This one is about dihydrofolate reductase from Hyphomicrobiales as the target, with a 75-residue minibinder against it.

Target: MTAPKISLVVAVAQNGIIGRGGALPWRVRGDMKRFRAVTMGKPIIMGRRTWESLNGPLAGRSNLVVTRQEGYEAPGALTASSFDAAVSLAEDEAERLDADEICVIGGAEIFAEALPRASLLHWTEIAAEPEGDVAFPPFERTQWQEISCDRLPTHEGDTAEAVYRLLERR
Starting binder: MTIKEQIKEVIKEIEKVEKLLEISRKAQEYFRKNPEKQAEYELFKALRIALENILRELSGRLEELWDALEEEEKR

The predicted pose of the binder on its target:
Amino acid sequence: MTAPKISLVVAVAQNGIIGRGGALPWRVRGDMKRFRAVTMGKPIIMGRRTWESLNGPLAGRSNLVVTRQEGYEAPGALTASSFDAAVSLAEDEAERLDADEICVIGGAEIFAEALPRASLLHWTEIAAEPEGDVAFPPFERTQWQEISCDRLPTHEGDTAEAVYRLLERR
Amino acid sequence: MTIKEQIKEVIKEIEKVEKLLEISRKAQEYFRKNPEKQAEYELFKALRIALENILRELSGRLEELWDALEEEEKR
């Protein structure tokens, strides 16, 4: 059995913002549906702040939280003291789940650690320029080729349009 | 209330919180520039943090409602 691919799953505004005050500065239902579809049945790796922004573990997925805090309790999730340790746990979880992908879901520091090891980006572009306090880390976009591109459906109450791109490392 | 009606109500609450957050962020920044107003700075910092927590809770509620609506539409 081959090792699972490591992917990042992120929604990014036109100005690079991915968050504000521990939340998203937009509402796009289509992106949430895409996020769920991509991550379901797979291990997901996140940092402590991202974990704390959730209302408990994301169902149907094996939740892994990276934190250096000893004794940190994350009910319903596995904890790891480093990104490398989290990947090792996620590989075991992927085997148990028969999953071929490990999804990294944030925040910015965890994305930065994951980028050198990732082969896929689930890249949702949000058509907005919100104010925010967290941005996606710099990366060399030319090292990535677009495999697919889908304009996400708009719904009542959405604050922006979005395009989902699947990017693969060249 | 239908799931759709609940979604509309939660979005209205979110919009109210977003307006209050903008006000609190501007007030916090205004008082940051005036060291004689440290008490006011701390007040609006605390208000901002509380509003950010409320926004996260409402956003989670909205996601739950979106999931519920998806299940209803599959029937």
């Amino acid at each position: 059995m081959t090792a699972p691919k490591i992917s990042l799953v992120v929604a990014v505004a036109q100005n690079g913002i991915i968050g504000r005050g521990g939340a998203l500065p937009w509402r796009v239902r289509g992106d949430m549906k895409r996020f769920r579809a991509v991550t379901m049945g797979k291990p997901i790796i996140m940092g402590r702040r991202t974990w704390e922004s959730l209302n408990g573990p994301l169902a149907g997925r094996s939740n892994l939280v990276v934190t250096r805090q000893e004794g940190y309790e994350a009910p319903g999730a596995l904890t790891a003291s480093s990104f490398d340790a989290a990947v090792s746990l996620a590989e075991d979880e992927a085997e148990r789940l028969d999953a071929d992908e490990i999804c990294v879901i944030g925040g910015a520091e965890i994305f930065a650690e994951a980028l050198p090891r990732a082969s896929l980006l689930h890249w949702t572009e949000i058509a907005a320029e919100p104010e925010g306090d967290v941005a996606f880390p710099p990366f060399e976009r030319t090292q990535w080729q677009e495999i697919s591109c889908d304009r996400l459906p708009t719904h009542e109450g959405d604050t922006a349009e979005a395009v989902y791109r699947l990017l693969e490392r060249r | 209330m239908t799931i759709k009606e609940q979604i509309k109500e939660v979005i209205k609450e979110i919009e109210k919180v977003e307006k209050l957050l903008e006000i609190s962020r501007k007030a916090q920044e205004y008082f940051r520039k005036n060291p004689e107003k440290q008490a006011e700075y701390e007040l609006f910092k605390a208000l901002r943090i509380a509003l950010e927590n409320i926004l996260r809770e409402l956003s989670g509620r909205l996601e739950e409602l979106w999931d519920a609506l998806e299940e209803e539409e599959k029937r």

Every structure and every verdict on binding below comes from computation; nobody has measured any of it in the lab.

The first variant carries L69K. Summary for L69K: a predicted setback. Binder Leu69 is on the second helix, where it makes only slight contact with target Arg29. With Lys69 the model no longer settles on a reliable placement for the binder, so there are no new contacts to compare. A likely reason is charge: the replacement puts a positive side chain near a positive Arg. Leu69 stays.

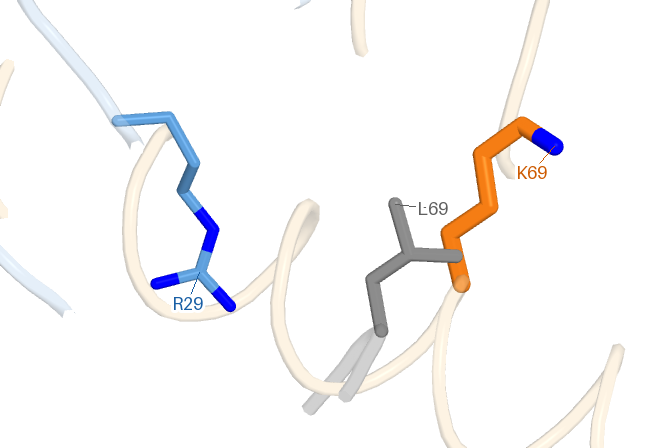
L69K in close-up, with the old side chain in gray, the new one in orange and target Arg29 in blue. Here and below, any dashes link polar atoms that lie close in one sampled model; the discussion ignores those that don't recur across predictions.

Next is E9K, on the first helix. Given E9K, the variant is expected to roughly equal the best design so far in binding the target. Neither Glu9 nor Lys9 holds a steady contact with the target. That probably explains why even a full reversal of charge matters so little here. With no gain to bank, Glu9 is kept.

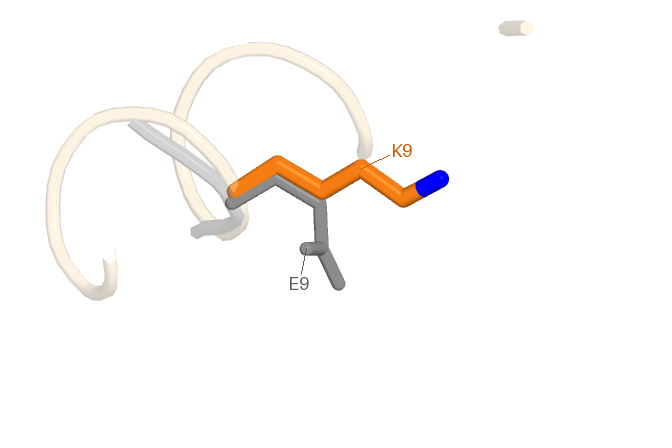
E9K in close-up, where no target residue is close enough to be drawn.

The next variant has E52A. What E52A produces, where the target is concerned, is weaker predicted binding. Binder Glu52 is on the second helix and rests against target Gly21, in a loop. Ala52 leaves the model without a dependable pose, so the new interface can't be read. Ala is smaller and has no charge, and losing either feature could plausibly hurt. Glu52 stays in the design.

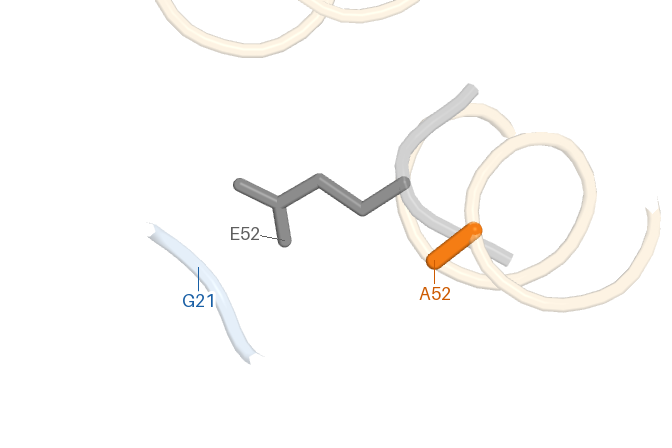
E52A in close-up, with target Gly21 drawn.

Now R25V, on the first helix. Predicted binding after R25V is far weaker. Binder Arg25 lies against target Arg20, which looks awkward because both are positive. Yet Val25 doesn't bring relief: the model loses confidence in where the binder sits. Perhaps the long, polar side chain is worth more here than the like charges cost, but the contacts alone don't prove it. Arg25 is retained.

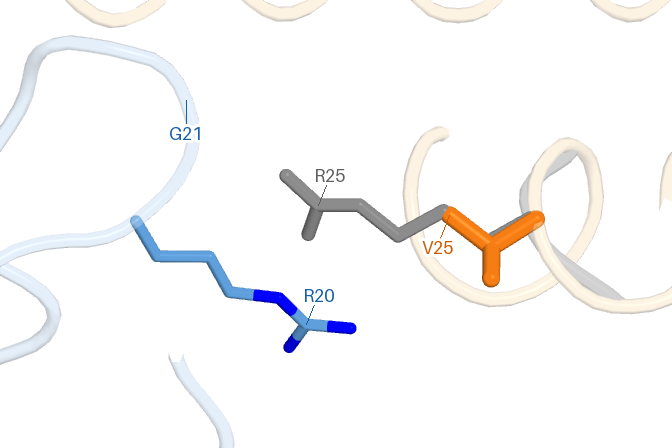
R25V in close-up, with the variant laid onto the earlier design's pose and target Arg20 and Gly21 drawn.

The next replacement is K8E, near the start of the first helix. For this binder, K8E is predicted to hinder binding. Lys8 makes a marginal contact with target Glu156, an opposite charge. Glu8 would set two negative charges near each other, which is the likely problem, although the variant has no trustworthy pose in which to check that. The design keeps Lys8.

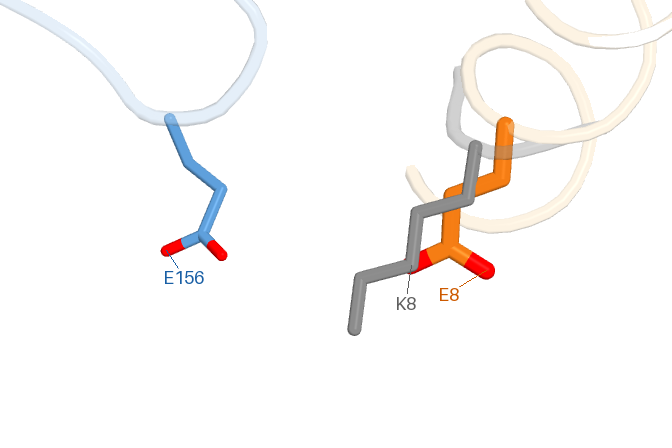
K8E in close-up, with target Glu156 drawn.

Then E70D, on the second helix. What E70D does, basically, is boost predicted binding. Binder Glu70 forms salt bridges with target Arg29 and Lys33. Asp70 keeps the one to Arg29 and now lies against Lys33 without a salt bridge. The negative charge suits this positive patch either way, but the contact list doesn't show why the shorter acid does better. E70D is carried forward, so the best design so far now has Asp70.

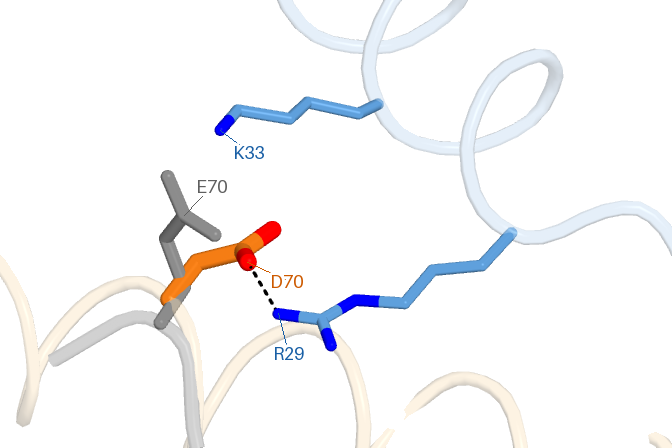
E70D in close-up, with target Arg29 and Lys33 drawn.

On that background comes I11L, on the first helix. Summary for I11L: a predicted setback. Binder Ile11 only grazes target Arg27 and Gly157, while Leu11 sits more firmly against Arg27. Elsewhere, Asp70 gains a salt bridge with target Lys33, but binder Glu15 loses its own with Arg27. That lost charge pairing may outweigh the gains, though this is an inference. Ile11 remains.

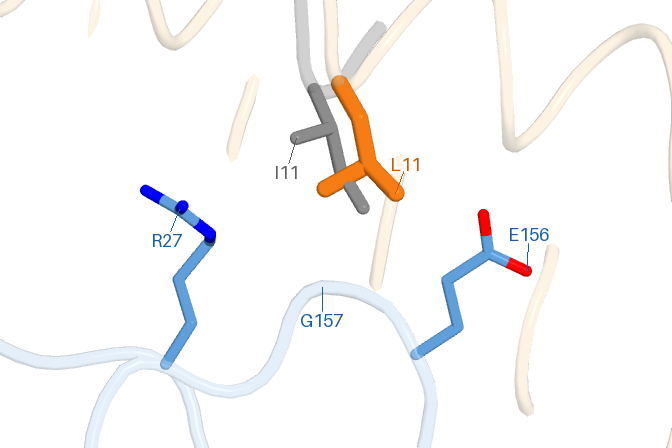
I11L in close-up, with target Arg27, Glu156 and Gly157 drawn.

The next variant has E63Q, on the second helix. Given E63Q, the variant is expected to fall short of the best design so far in binding the target. Binder Glu63 touches target Met32, and Gln63 does the same. The two side chains are nearly the same size and differ mainly in charge, but no listed contact changes, so the drop goes unexplained. Glu63 is kept for now.

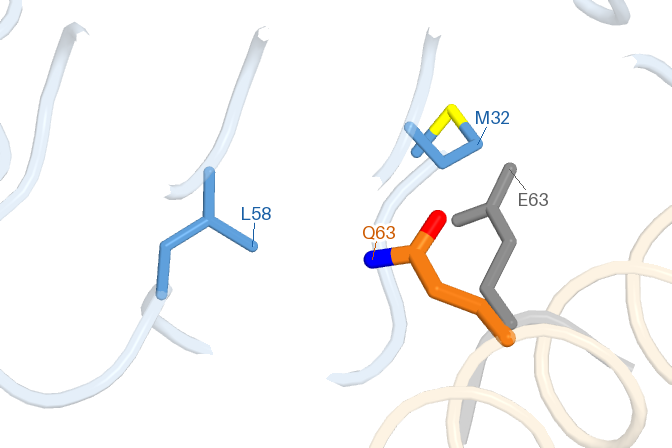
E63Q in close-up, with target Met32 and Leu58 drawn.

Next, S59Q, also on the second helix. What S59Q produces, where the target is concerned, is tighter predicted binding. Ser59 has no steady contact with the target. Gln59 has a longer polar side chain, which hydrogen-bonds to the backbone of target Leu24 and packs against that residue too. Nearby, binder Leu55 picks up target Ala23, and Ile11 takes over a contact with Arg27 that Ile14 gives up. The extra reach of Gln is the probable reason. S59Q joins E70D in the best design so far.

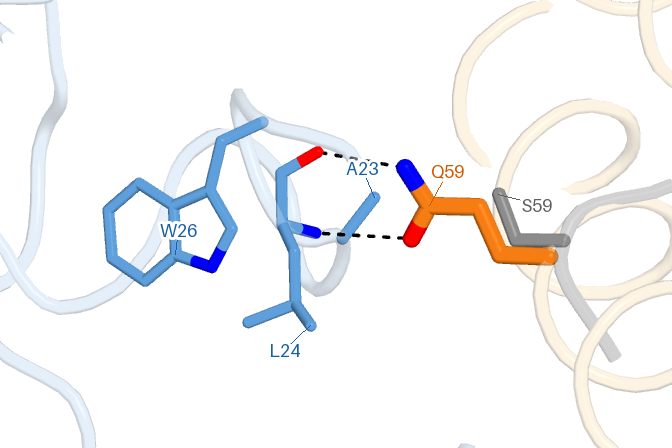
S59Q in close-up, with target Ala23, Leu24 and Trp26 drawn.

The next replacement is E15L, on the first helix. Predicted binding after E15L is weaker. Binder Glu15 forms a salt bridge with target Arg27; Leu15 has no charge to offer and is left with a slight touch. Ile14 regains its contact with Arg27, but that doesn't seem to make up for the missing charge pair. Glu15 stays.

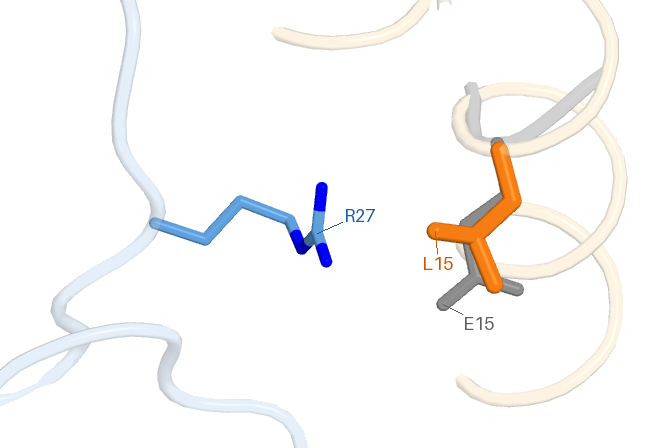
E15L in close-up, with target Arg27 drawn.

Position 59 comes up again with Q59I. For this binder, Q59I is predicted to hinder binding badly. Gln59 hydrogen-bonds to the backbone of target Leu24, and an Ile side chain can't form such a bond. The model finds no pose it trusts for the variant, so its contacts are unknown, but the loss of polarity is a reasonable suspect. Gln59 holds its place.

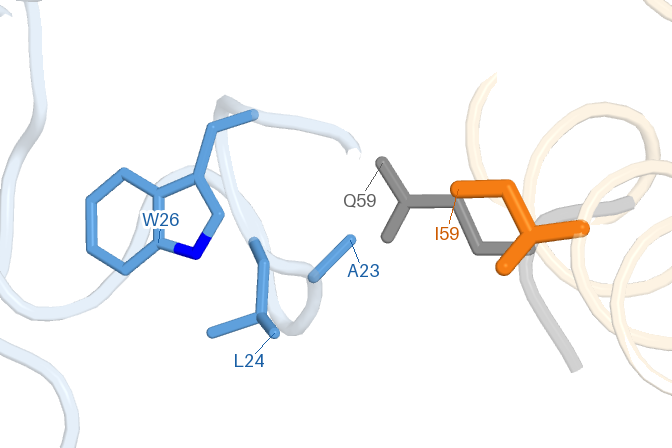
Q59I in close-up, with target Ala23, Leu24 and Trp26 drawn.

Position 52 also returns, this time with E52H. What E52H does, basically, is reduce predicted binding by a wide margin. Glu52 touches target Gly21. His52 touches Gly21 and Arg20, so its own contacts actually grow, while binder Arg25 loses its packing against Arg20. Like Ala before it, His lacks the full negative charge of Glu, which may be what this spot near an Arg misses. Glu52 is kept.

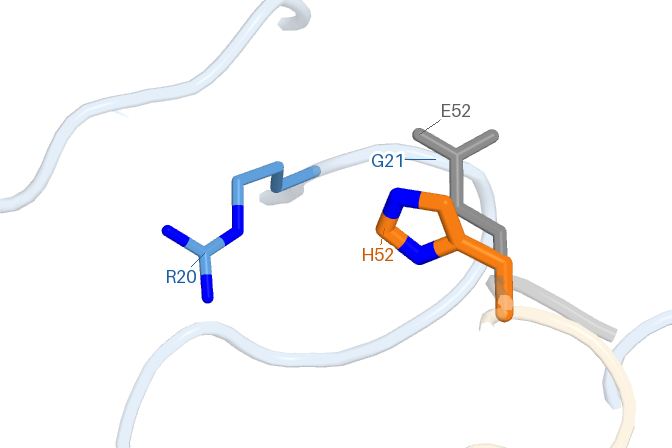
E52H in close-up, with target Arg20 and Gly21 drawn.

Now L69M, back at position 69. Summary for L69M: a roughly neutral change, by prediction. In the current design Leu69 packs against target Arg29, and Met69 does so as well. Both side chains are uncharged, hydrophobic and of similar size, so a near tie makes sense. The best design so far keeps Leu69.

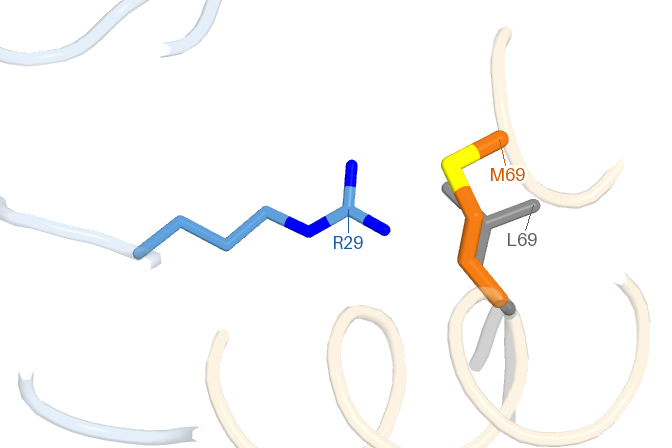
L69M in close-up, with target Arg29 drawn.

The next variant has R25F. Given R25F, the variant is expected to fall far short of the best design so far in binding the target. Phe25 still lies against target Arg20, just as Arg25 does, and it even removes the pairing of like charges. So contact with Arg20 is evidently not enough. As with Val, a charged, polar side chain has become a hydrophobic one, and that shared change is the likeliest culprit. Arg25 stays.

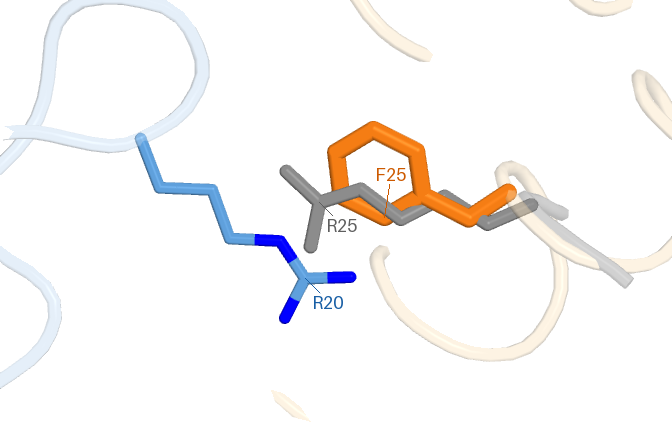
R25F in close-up, with target Arg20 drawn.

Then R56N, on the second helix. What R56N produces, where the target is concerned, is much weaker predicted binding. The side chain of binder Arg56 hydrogen-bonds to the backbone of target Gly21 and packs against Gly22, Ala23 and Ser53. With Asn56 the whole binder adopts a different pose, in which residue 56 instead meets target Arg36, through hydrogen bonds from both its backbone and its side chain. Asn is probably too short to replace what Arg does in the original pose. Arg56 is retained.

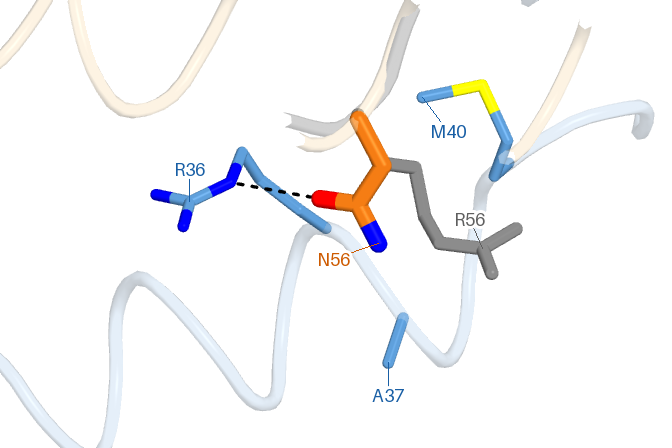
R56N in close-up, with the old binder laid onto the new pose and target Arg36, Ala37 and Met40 drawn.

Position 63 gets another replacement, E63R. Predicted binding after E63R is stronger. Glu63 packs against target Met32; Arg63 keeps that contact and adds Leu58. The backbone of binder Glu57 also gains a hydrogen bond to target Asn55. Greater length is the simplest explanation, since Gln, about as long as Glu, gained no contact here. E63R is carried forward alongside E70D and S59Q.

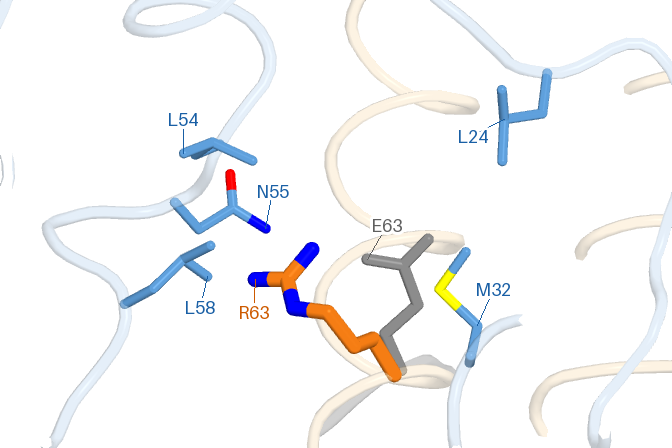
E63R in close-up, with target Leu24, Met32, Leu54, Asn55 and Leu58 drawn.

The next variant has L69A. For this binder, L69A is predicted to be about binding-neutral. Leu69 packs against target Arg29, and the smaller Ala69 hardly reaches it. Binder Gln59 also loses its contact with target Ala23, while binder Glu22 gains a salt bridge with target Arg20 but comes near target Glu131, a like charge. These shifts may roughly cancel. Leu69 stays.

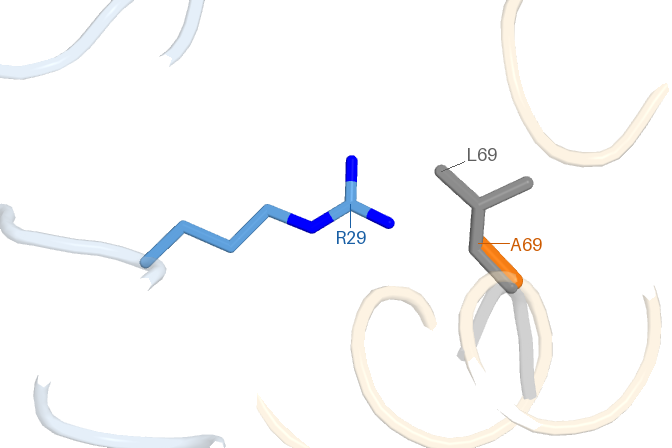
L69A in close-up, with target Arg29 drawn.

That leaves E70D/S59Q/E63R as the best design overall, with binding predicted to be far stronger than the starting binder's and an interface the model is confident about.

Final binder: MTIKEQIKEVIKEIEKVEKLLEISRKAQEYFRKNPEKQAEYELFKALRIALENILRELQGRLRELWDALDEEEKR

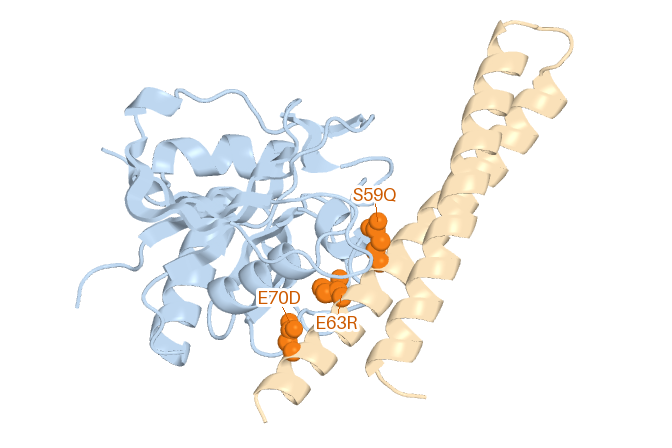
The whole final complex, with the target in pale blue, the binder in pale orange and the side chains that differ from the start as orange spheres.

So what does this target seem to want? First, negative charge facing its positive helix residues. In the final model, binder Asp70 and Glu73 pair with target Arg29, while Asp67 and Glu71 pair with Arg36. On the first helix, Glu15 does the same job for Arg27, and the predictions favor keeping it. Avoid adding a positive charge at position 69; uncharged Leu, Met and Ala all come out about level there.

Second, the loop from Arg20 to Leu24 favors side chains that are long and polar. Arg56 and Gln59 both hydrogen-bond to its backbone, and the replacements tried for them, Asn and Ile, are predicted to do far worse. Keep Arg25 too, since Val and Phe are both predicted to do far worse, even though its closeness to target Arg20 looks unfavorable on paper. Keep Glu52 as well: in the predictions, neither Ala nor His can stand in for it.

Third, position 63 favors a long Arg that reaches both Met32 and Leu58. It isn't a simple matter of charge, because neutral Gln is predicted to be worse than Glu while positive Arg is better. At the edge of the interface, Lys8 is better left positive near target Glu156, whereas position 9 appears free to vary. Even a mild swap such as I11L can cost predicted binding, so check what the neighboring contacts do before trusting a gain at one residue.